# Varying an antibody interface against ThiS

The site on the bacterial thiamine biosynthesis protein ThiS poses a problem of mixed chemistry. Exposed hydrophobic side chains lie among acidic and basic ones, so a binder must cover nonpolar surface while accommodating the charges around it.

The target sequence is: MVRINGQDCEKTGISVSDYLEQENYNVKHIVVEYNLEIIPKERYAQTILKDGDEVEIVSFMGGGSK

The starting binder is an antibody Fv: VH: QVQLVQSGAEVKKPGASVKVSCKASGYNIAELVLNWVRQATGQGLEWMGWMLVGEGVAGYAQKFQGRVTMTRNTSISTAYMELSSLRSEDTAVYYCARFQPPLEGEDDDESYVWGQGTTVTVSS VL: QSVLTQPPSVSAAPGQKVTISCSGSSSNIGDSDVYWYQQLPGTAPKLLIYSNNKRASGIPDRFSGSKSGTSATLGITGLQTGDEADYYCGTRDRKRPGAVVFGGGTKLTVL

Binder residues are marked HC (heavy chain) or LC (light chain), and unmarked residues belong to ThiS. Numbering runs sequentially along each chain rather than following an antibody scheme. Every structure and outcome here is computed, and nothing has been measured in a laboratory.

Each step makes one change to the incumbent, the best design so far. Only a change that improves on it is carried forward.

## Step 1: HC Leu52Lys

Lysine replaces a CDR-H2 leucine that rests against target Pro40. The variant is a poorer predicted binder. It has no reliably modelled pose, perhaps because a charged group is costly to bury against a nonpolar proline ring.

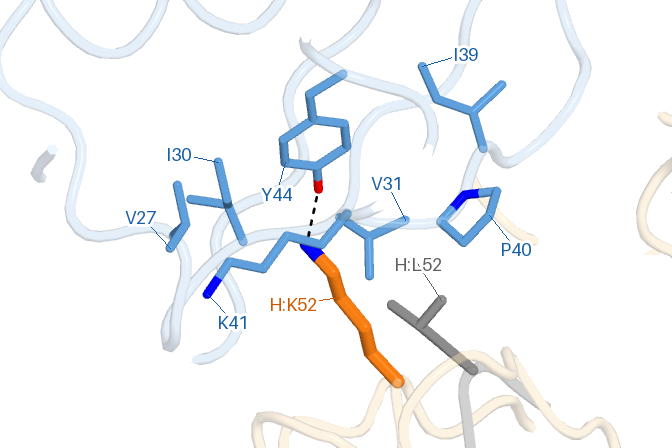
HC Leu52Lys, with the old side chain in gray, the new in orange, and target residues including Val31, Pro40 and Lys41 in blue. In every panel, a dashed line is a polar contact in that particular model; a bond that most other predictions lack is treated as absent in the text.

## Step 2: LC Ser32Val

In CDR-L1, a serine that grazes target Leu36 becomes valine. Predicted binding is about the same, so serine stays. Valine also only brushes Leu36, which suggests that its added hydrophobic surface goes unused.

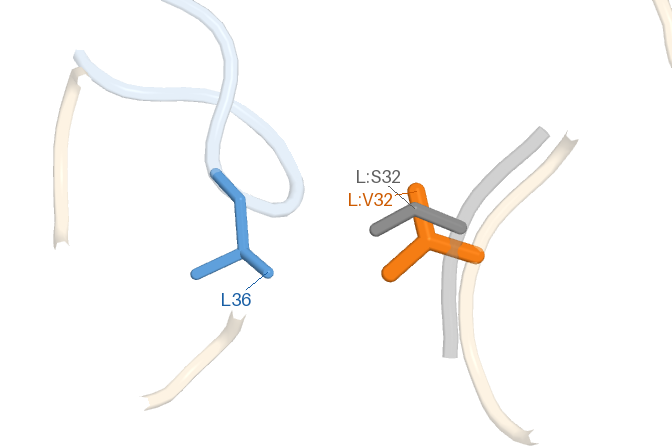
LC Ser32Val beside target Leu36.

## Step 3: HC Glu55Asp

This CDR-H2 glutamate forms a salt bridge with target Lys41 and lies against Phe60. Shortening it to aspartate gives a comparable predicted binder, and the incumbent stands. The salt bridge survives and the Phe60 contact goes, while HC Leu52 gains packing against Val31 and Ile38, possibly offsetting the loss.

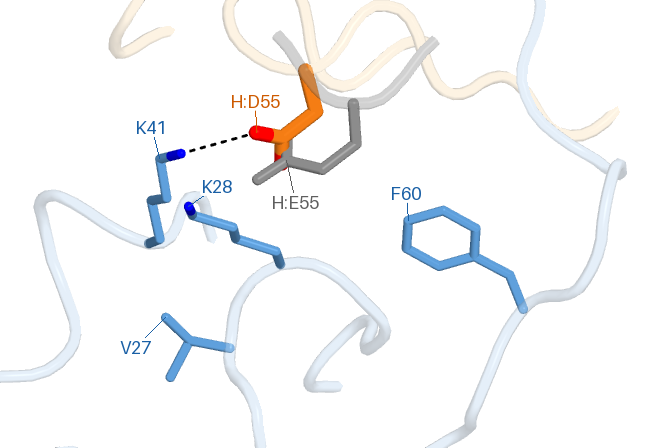
HC Glu55Asp with target Lys28, Lys41 and Phe60.

## Step 4: LC Asp31Ala

Alanine replaces a CDR-L1 aspartate that has no consistent contact with ThiS. The result is a better predicted binder and becomes the incumbent. Alanine only skims Leu36, so packing explains little. Removing a negative charge near a partly acidic face of the target may be what helps.

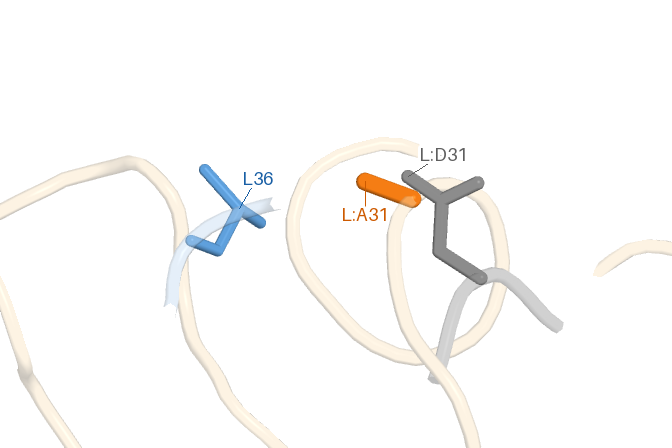
LC Asp31Ala beside target Leu36.

## Step 5: HC Pro101Leu

In CDR-H3, this proline lies against target Glu37 and hydrogen-bonds through its backbone to Arg43. With leucine here, the design is a poorer predicted binder.

Leucine meets Glu37 and Ile39 and forms a backbone-to-backbone hydrogen bond with Ile38, but the pose shifts. Although HC Leu52 gains Val31, HC Gln100 and HC Glu106 lose Arg43, and HC Leu103 loses Gln46. These losses, which include a salt bridge, probably outweigh the gains.

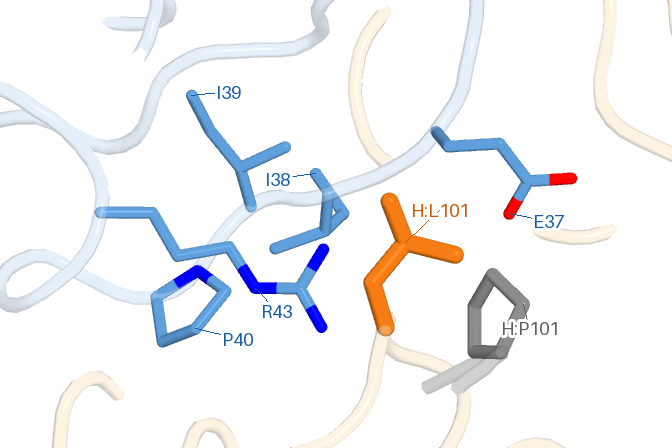
HC Pro101Leu near target Glu37, Ile38 and Arg43, with the old binder laid onto the new pose.

## Step 6: LC Arg94Phe

Phenylalanine replaces a CDR-L3 arginine that leans on target Leu36 and forms a salt bridge with Glu54. This makes a far poorer predicted binder, for which no dependable pose emerges. Arginine offers both a hydrocarbon stem and a charged tip, and an aromatic ring presumably cannot do both jobs.

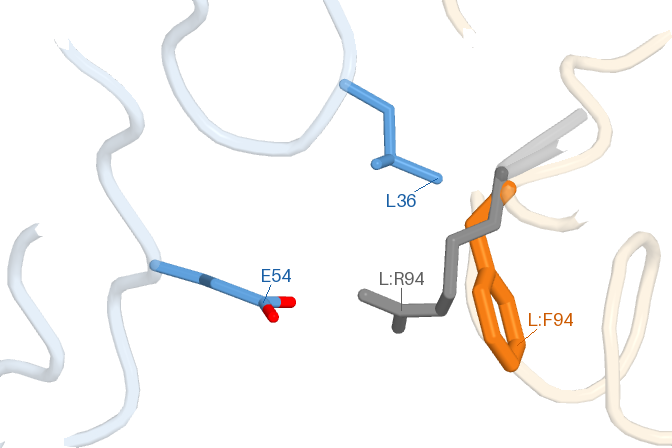
LC Arg94Phe near target Leu36 and Glu54, with the variant laid onto the earlier pose.

## Step 7: HC Ala58Tyr

A CDR-H2 alanine without a lasting target contact becomes tyrosine. The variant is a poorer predicted binder. Yet the new residue touches Gly63 and Gly64 and makes backbone hydrogen bonds with Gly63 and Ser65. These contacts do not explain the decline, although a glycine-rich tail is probably too flexible to be a useful anchor.

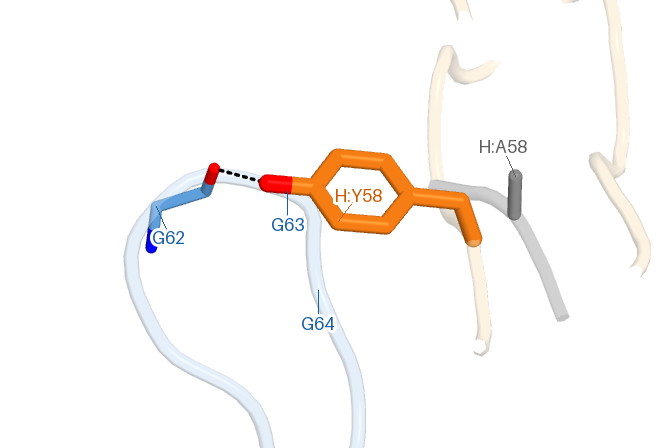
HC Ala58Tyr with target Gly62, Gly63 and Gly64.

## Step 8: LC Ser32Asp

This serine, now lightly touching target Asn35 and Leu36, is changed to aspartate. A poorer predicted binder results, even though aspartate packs more fully against Leu36. Since the similarly sized valine is tolerated, the likelier cause is negative charge placed against a hydrophobic residue.

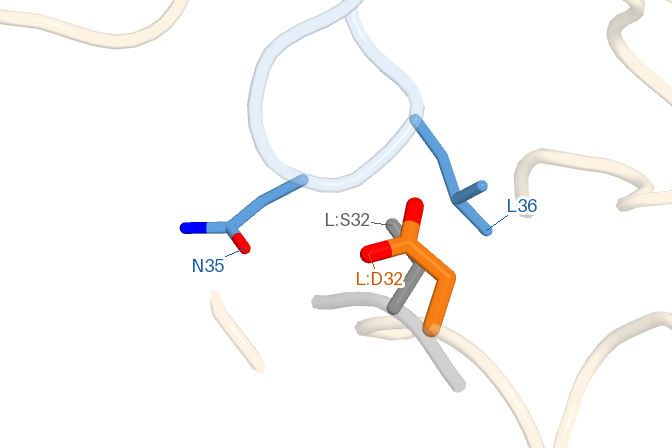
LC Ser32Asp beside target Asn35 and Leu36.

## Step 9: HC Leu103Gln

Glutamine replaces the CDR-H3 leucine that sits against target Arg43 and Gln46. The design is a far poorer predicted binder and cannot be placed on ThiS with confidence. Even polar residues have nonpolar stems, and leucine probably covers these in a way that an amide cannot.

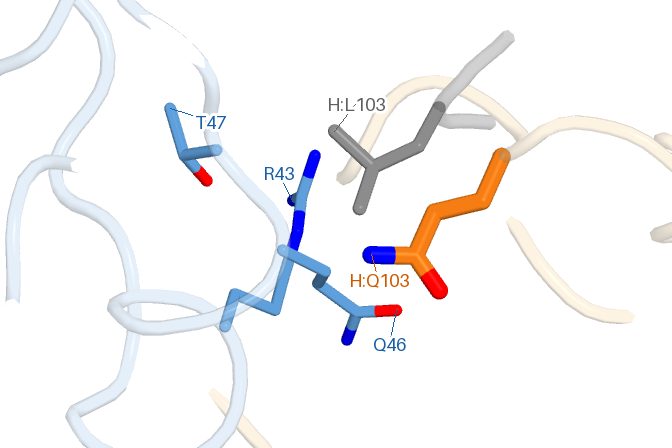
HC Leu103Gln with target Arg43, Gln46 and Thr47.

## Step 10: LC Gly98Ala

The backbone of this CDR-L3 glycine hydrogen-bonds to target Glu33. Adding alanine's methyl group yields a poorer predicted binder. The antibody adopts a different pose, in which alanine has no stable target contact. The loop may need glycine's small size or backbone freedom to reach Glu33.

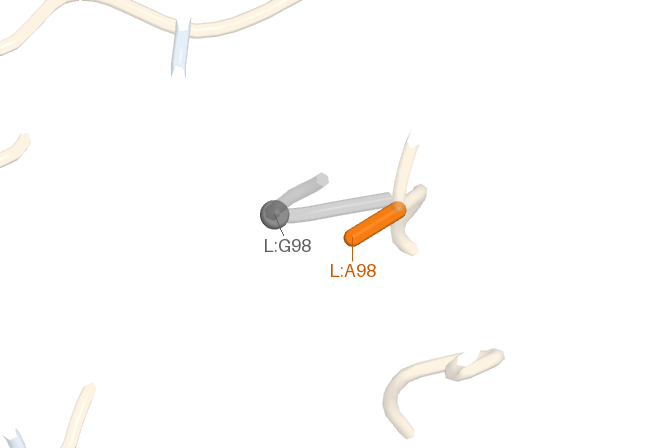
LC Gly98Ala, with the old binder laid onto the new pose and no target residue close enough to draw.

## Step 11: LC Pro97Leu

The neighbouring CDR-L3 proline, which just reaches target Glu33 and Ile38, becomes leucine. This variant is a better predicted binder and takes over as incumbent, retaining LC Asp31Ala. Leucine packs against Glu33, Ile38 and Val58, apparently filling space that proline leaves open.

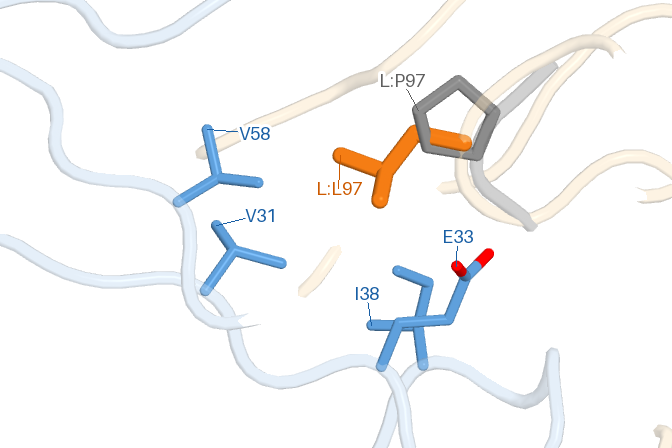
LC Pro97Leu with target Val31, Glu33, Ile38 and Val58.

## Step 12: HC Glu55Tyr

Tyrosine replaces the glutamate paired with target Lys41. The outcome is a far poorer predicted binder. In a shifted pose, tyrosine hydrogen-bonds to the Val27 backbone and contacts Val27, Lys28, Lys41 and Phe60, but the salt bridge is gone. Together with the tolerated aspartate, this suggests that charge matters more here than contact area.

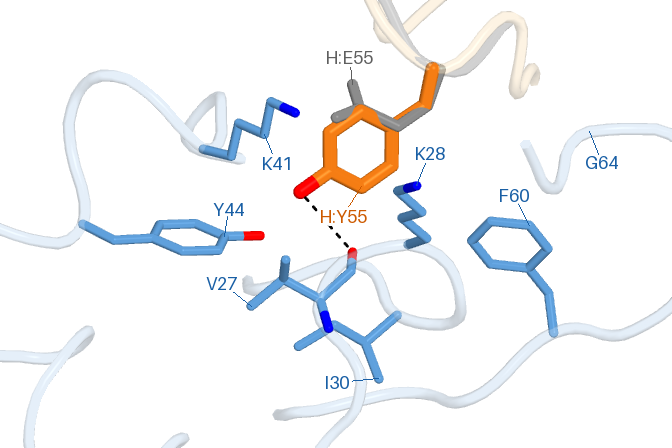
HC Glu55Tyr with target Val27, Lys28, Lys41 and Phe60.

## Step 13: LC Leu97Trp

The leucine lying against target Glu33, Ile38 and Val58 is enlarged to tryptophan. The variant is a far poorer predicted binder, with no trustworthy pose. The space that accepts leucine is probably too small for a rigid indole.

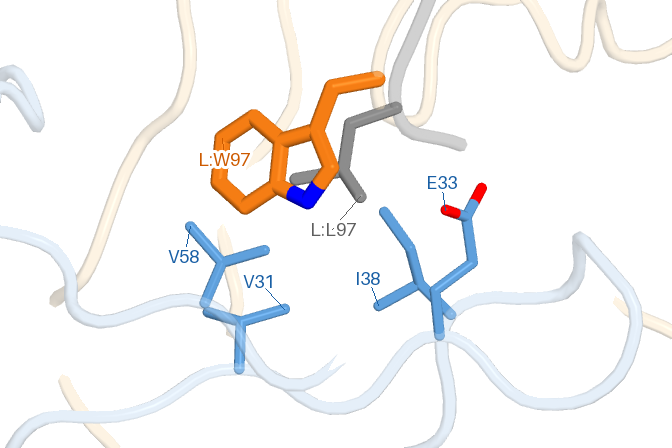
LC Leu97Trp with target Val31, Glu33, Ile38 and Val58.

## Step 14: HC Val33Tyr

This CDR-H1 valine contacts target Ile38, Ile39 and Pro40. Tyrosine in its place gives a far poorer predicted binder. Of those partners it keeps only Ile38, and a new salt bridge from LC Arg92 to Glu37 does not rescue the design. A compact side chain seems to fit this stretch more closely than a long ring.

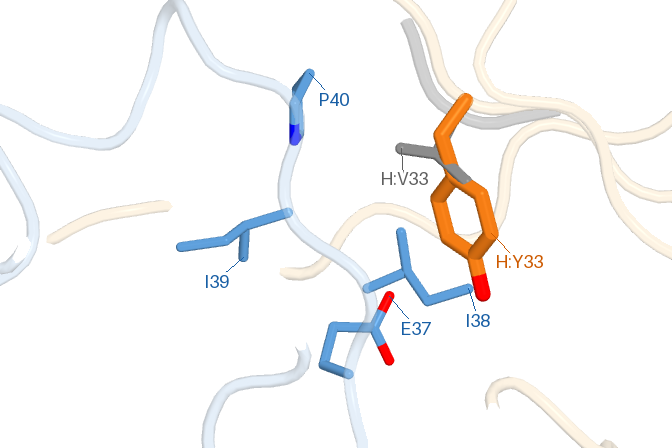
HC Val33Tyr with target Glu37, Ile38, Ile39 and Pro40.

## Step 15: LC Ser32Phe

Phenylalanine replaces the serine at the edge of target Asn35 and Leu36. The design is a far poorer predicted binder, and its placement is uncertain. Crowding is a plausible cause, since the smaller hydrophobe valine carries no evident cost.

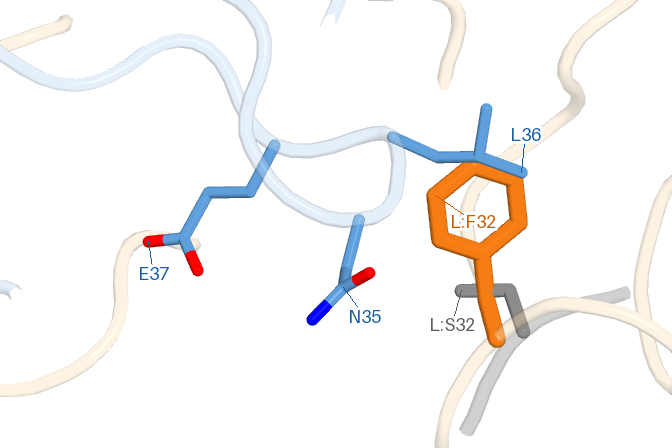
LC Ser32Phe near target Asn35, Leu36 and Glu37, with the variant laid onto the earlier pose.

## Step 16: HC Pro101Glu

Glutamate replaces the proline that touches target Glu37 and hydrogen-bonds to Arg43. The result is a better predicted binder and the new incumbent. The residue now makes a backbone hydrogen bond to Glu37, plausibly using the amide hydrogen that proline lacks.

Leucine has that hydrogen too, so removing proline cannot be the whole explanation. Glutamate leaves the loop's other Arg43 contacts intact, and its charge may suit that nearby arginine, although no salt bridge between them is modelled.

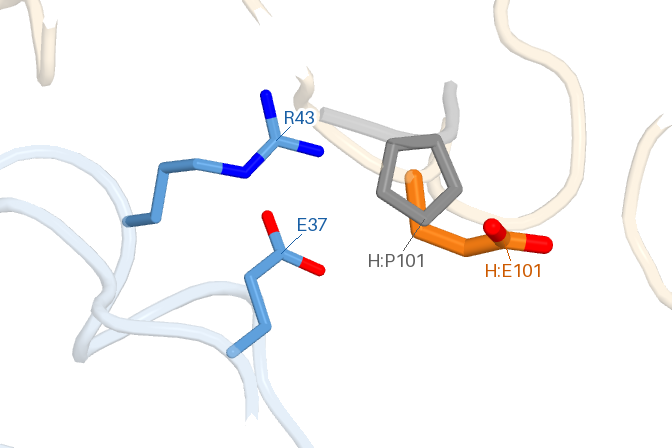
HC Pro101Glu with target Glu37 and Arg43.

## Step 17: LC Arg94His

The arginine that contacts target Leu36 and pairs with Glu54 becomes histidine. This is a poorer predicted binder. Histidine keeps the Leu36 contact but loses the salt bridge, and HC Glu55 parts from Phe60. As with phenylalanine, the likely shortfall is the absence of a long, positively charged side chain.

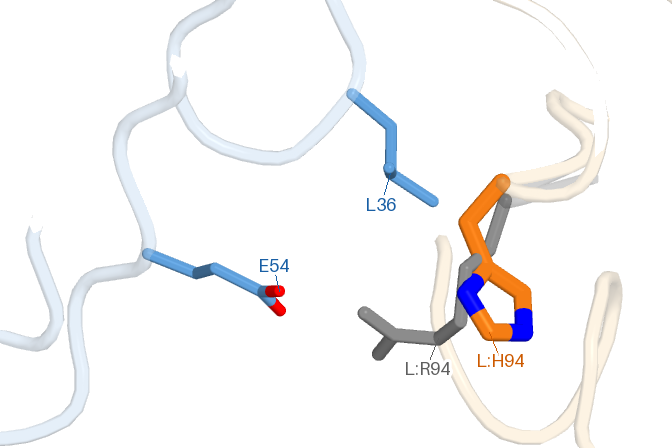
LC Arg94His with target Leu36 and Glu54.

## LC Asp31Ala/LC Pro97Leu/HC Pro101Glu

The best design of the series combines these three changes. It is a far better predicted binder than the start, and its interface is modelled with confidence.

Its sequence is: VH: QVQLVQSGAEVKKPGASVKVSCKASGYNIAELVLNWVRQATGQGLEWMGWMLVGEGVAGYAQKFQGRVTMTRNTSISTAYMELSSLRSEDTAVYYCARFQEPLEGEDDDESYVWGQGTTVTVSS VL: QSVLTQPPSVSAAPGQKVTISCSGSSSNIGASDVYWYQQLPGTAPKLLIYSNNKRASGIPDRFSGSKSGTSATLGITGLQTGDEADYYCGTRDRKRLGAVVFGGGTKLTVL

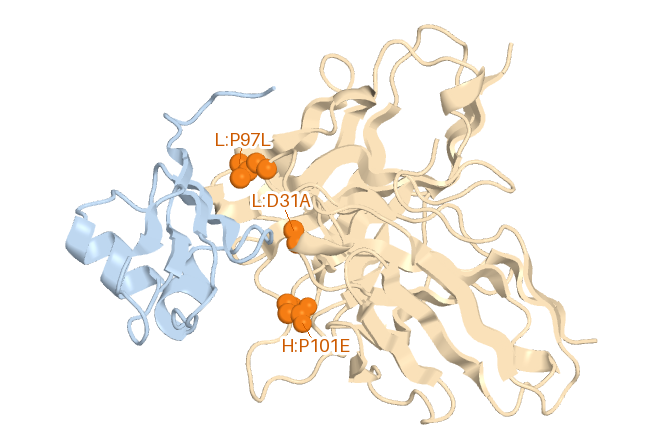
The final complex, with ThiS in pale blue, the binder in pale orange, and side chains that differ from the start as orange spheres.

## What ThiS wants from a binder

The predictions favor closely fitted hydrophobic side chains over target Val31, Ile38, Pro40 and Val58. HC Val33, HC Leu52 and LC Leu97 supply these, alongside HC Trp50, which is not varied here. HC Leu103 adds nonpolar packing against Arg43 and Gln46.

Around this center, they favor complementary charges: an acid at HC 55 for Lys41 and arginine at LC 94 for Glu54. HC Glu106 also pairs with Arg43, though its contribution is not tested separately. Glutamate at HC 101 and glycine at LC 98 provide backbone hydrogen bonds to Glu37 and Glu33, while small, uncharged residues suit LC 31 and LC 32 beside Leu36.

The predictions disfavor large aromatic rings at HC 33, LC 32 and LC 97, polar replacements for the packing leucines, and the loss of salt bridges. Added contacts are no guarantee of better predicted binding, particularly when they involve the target's tail or come with a shifted pose.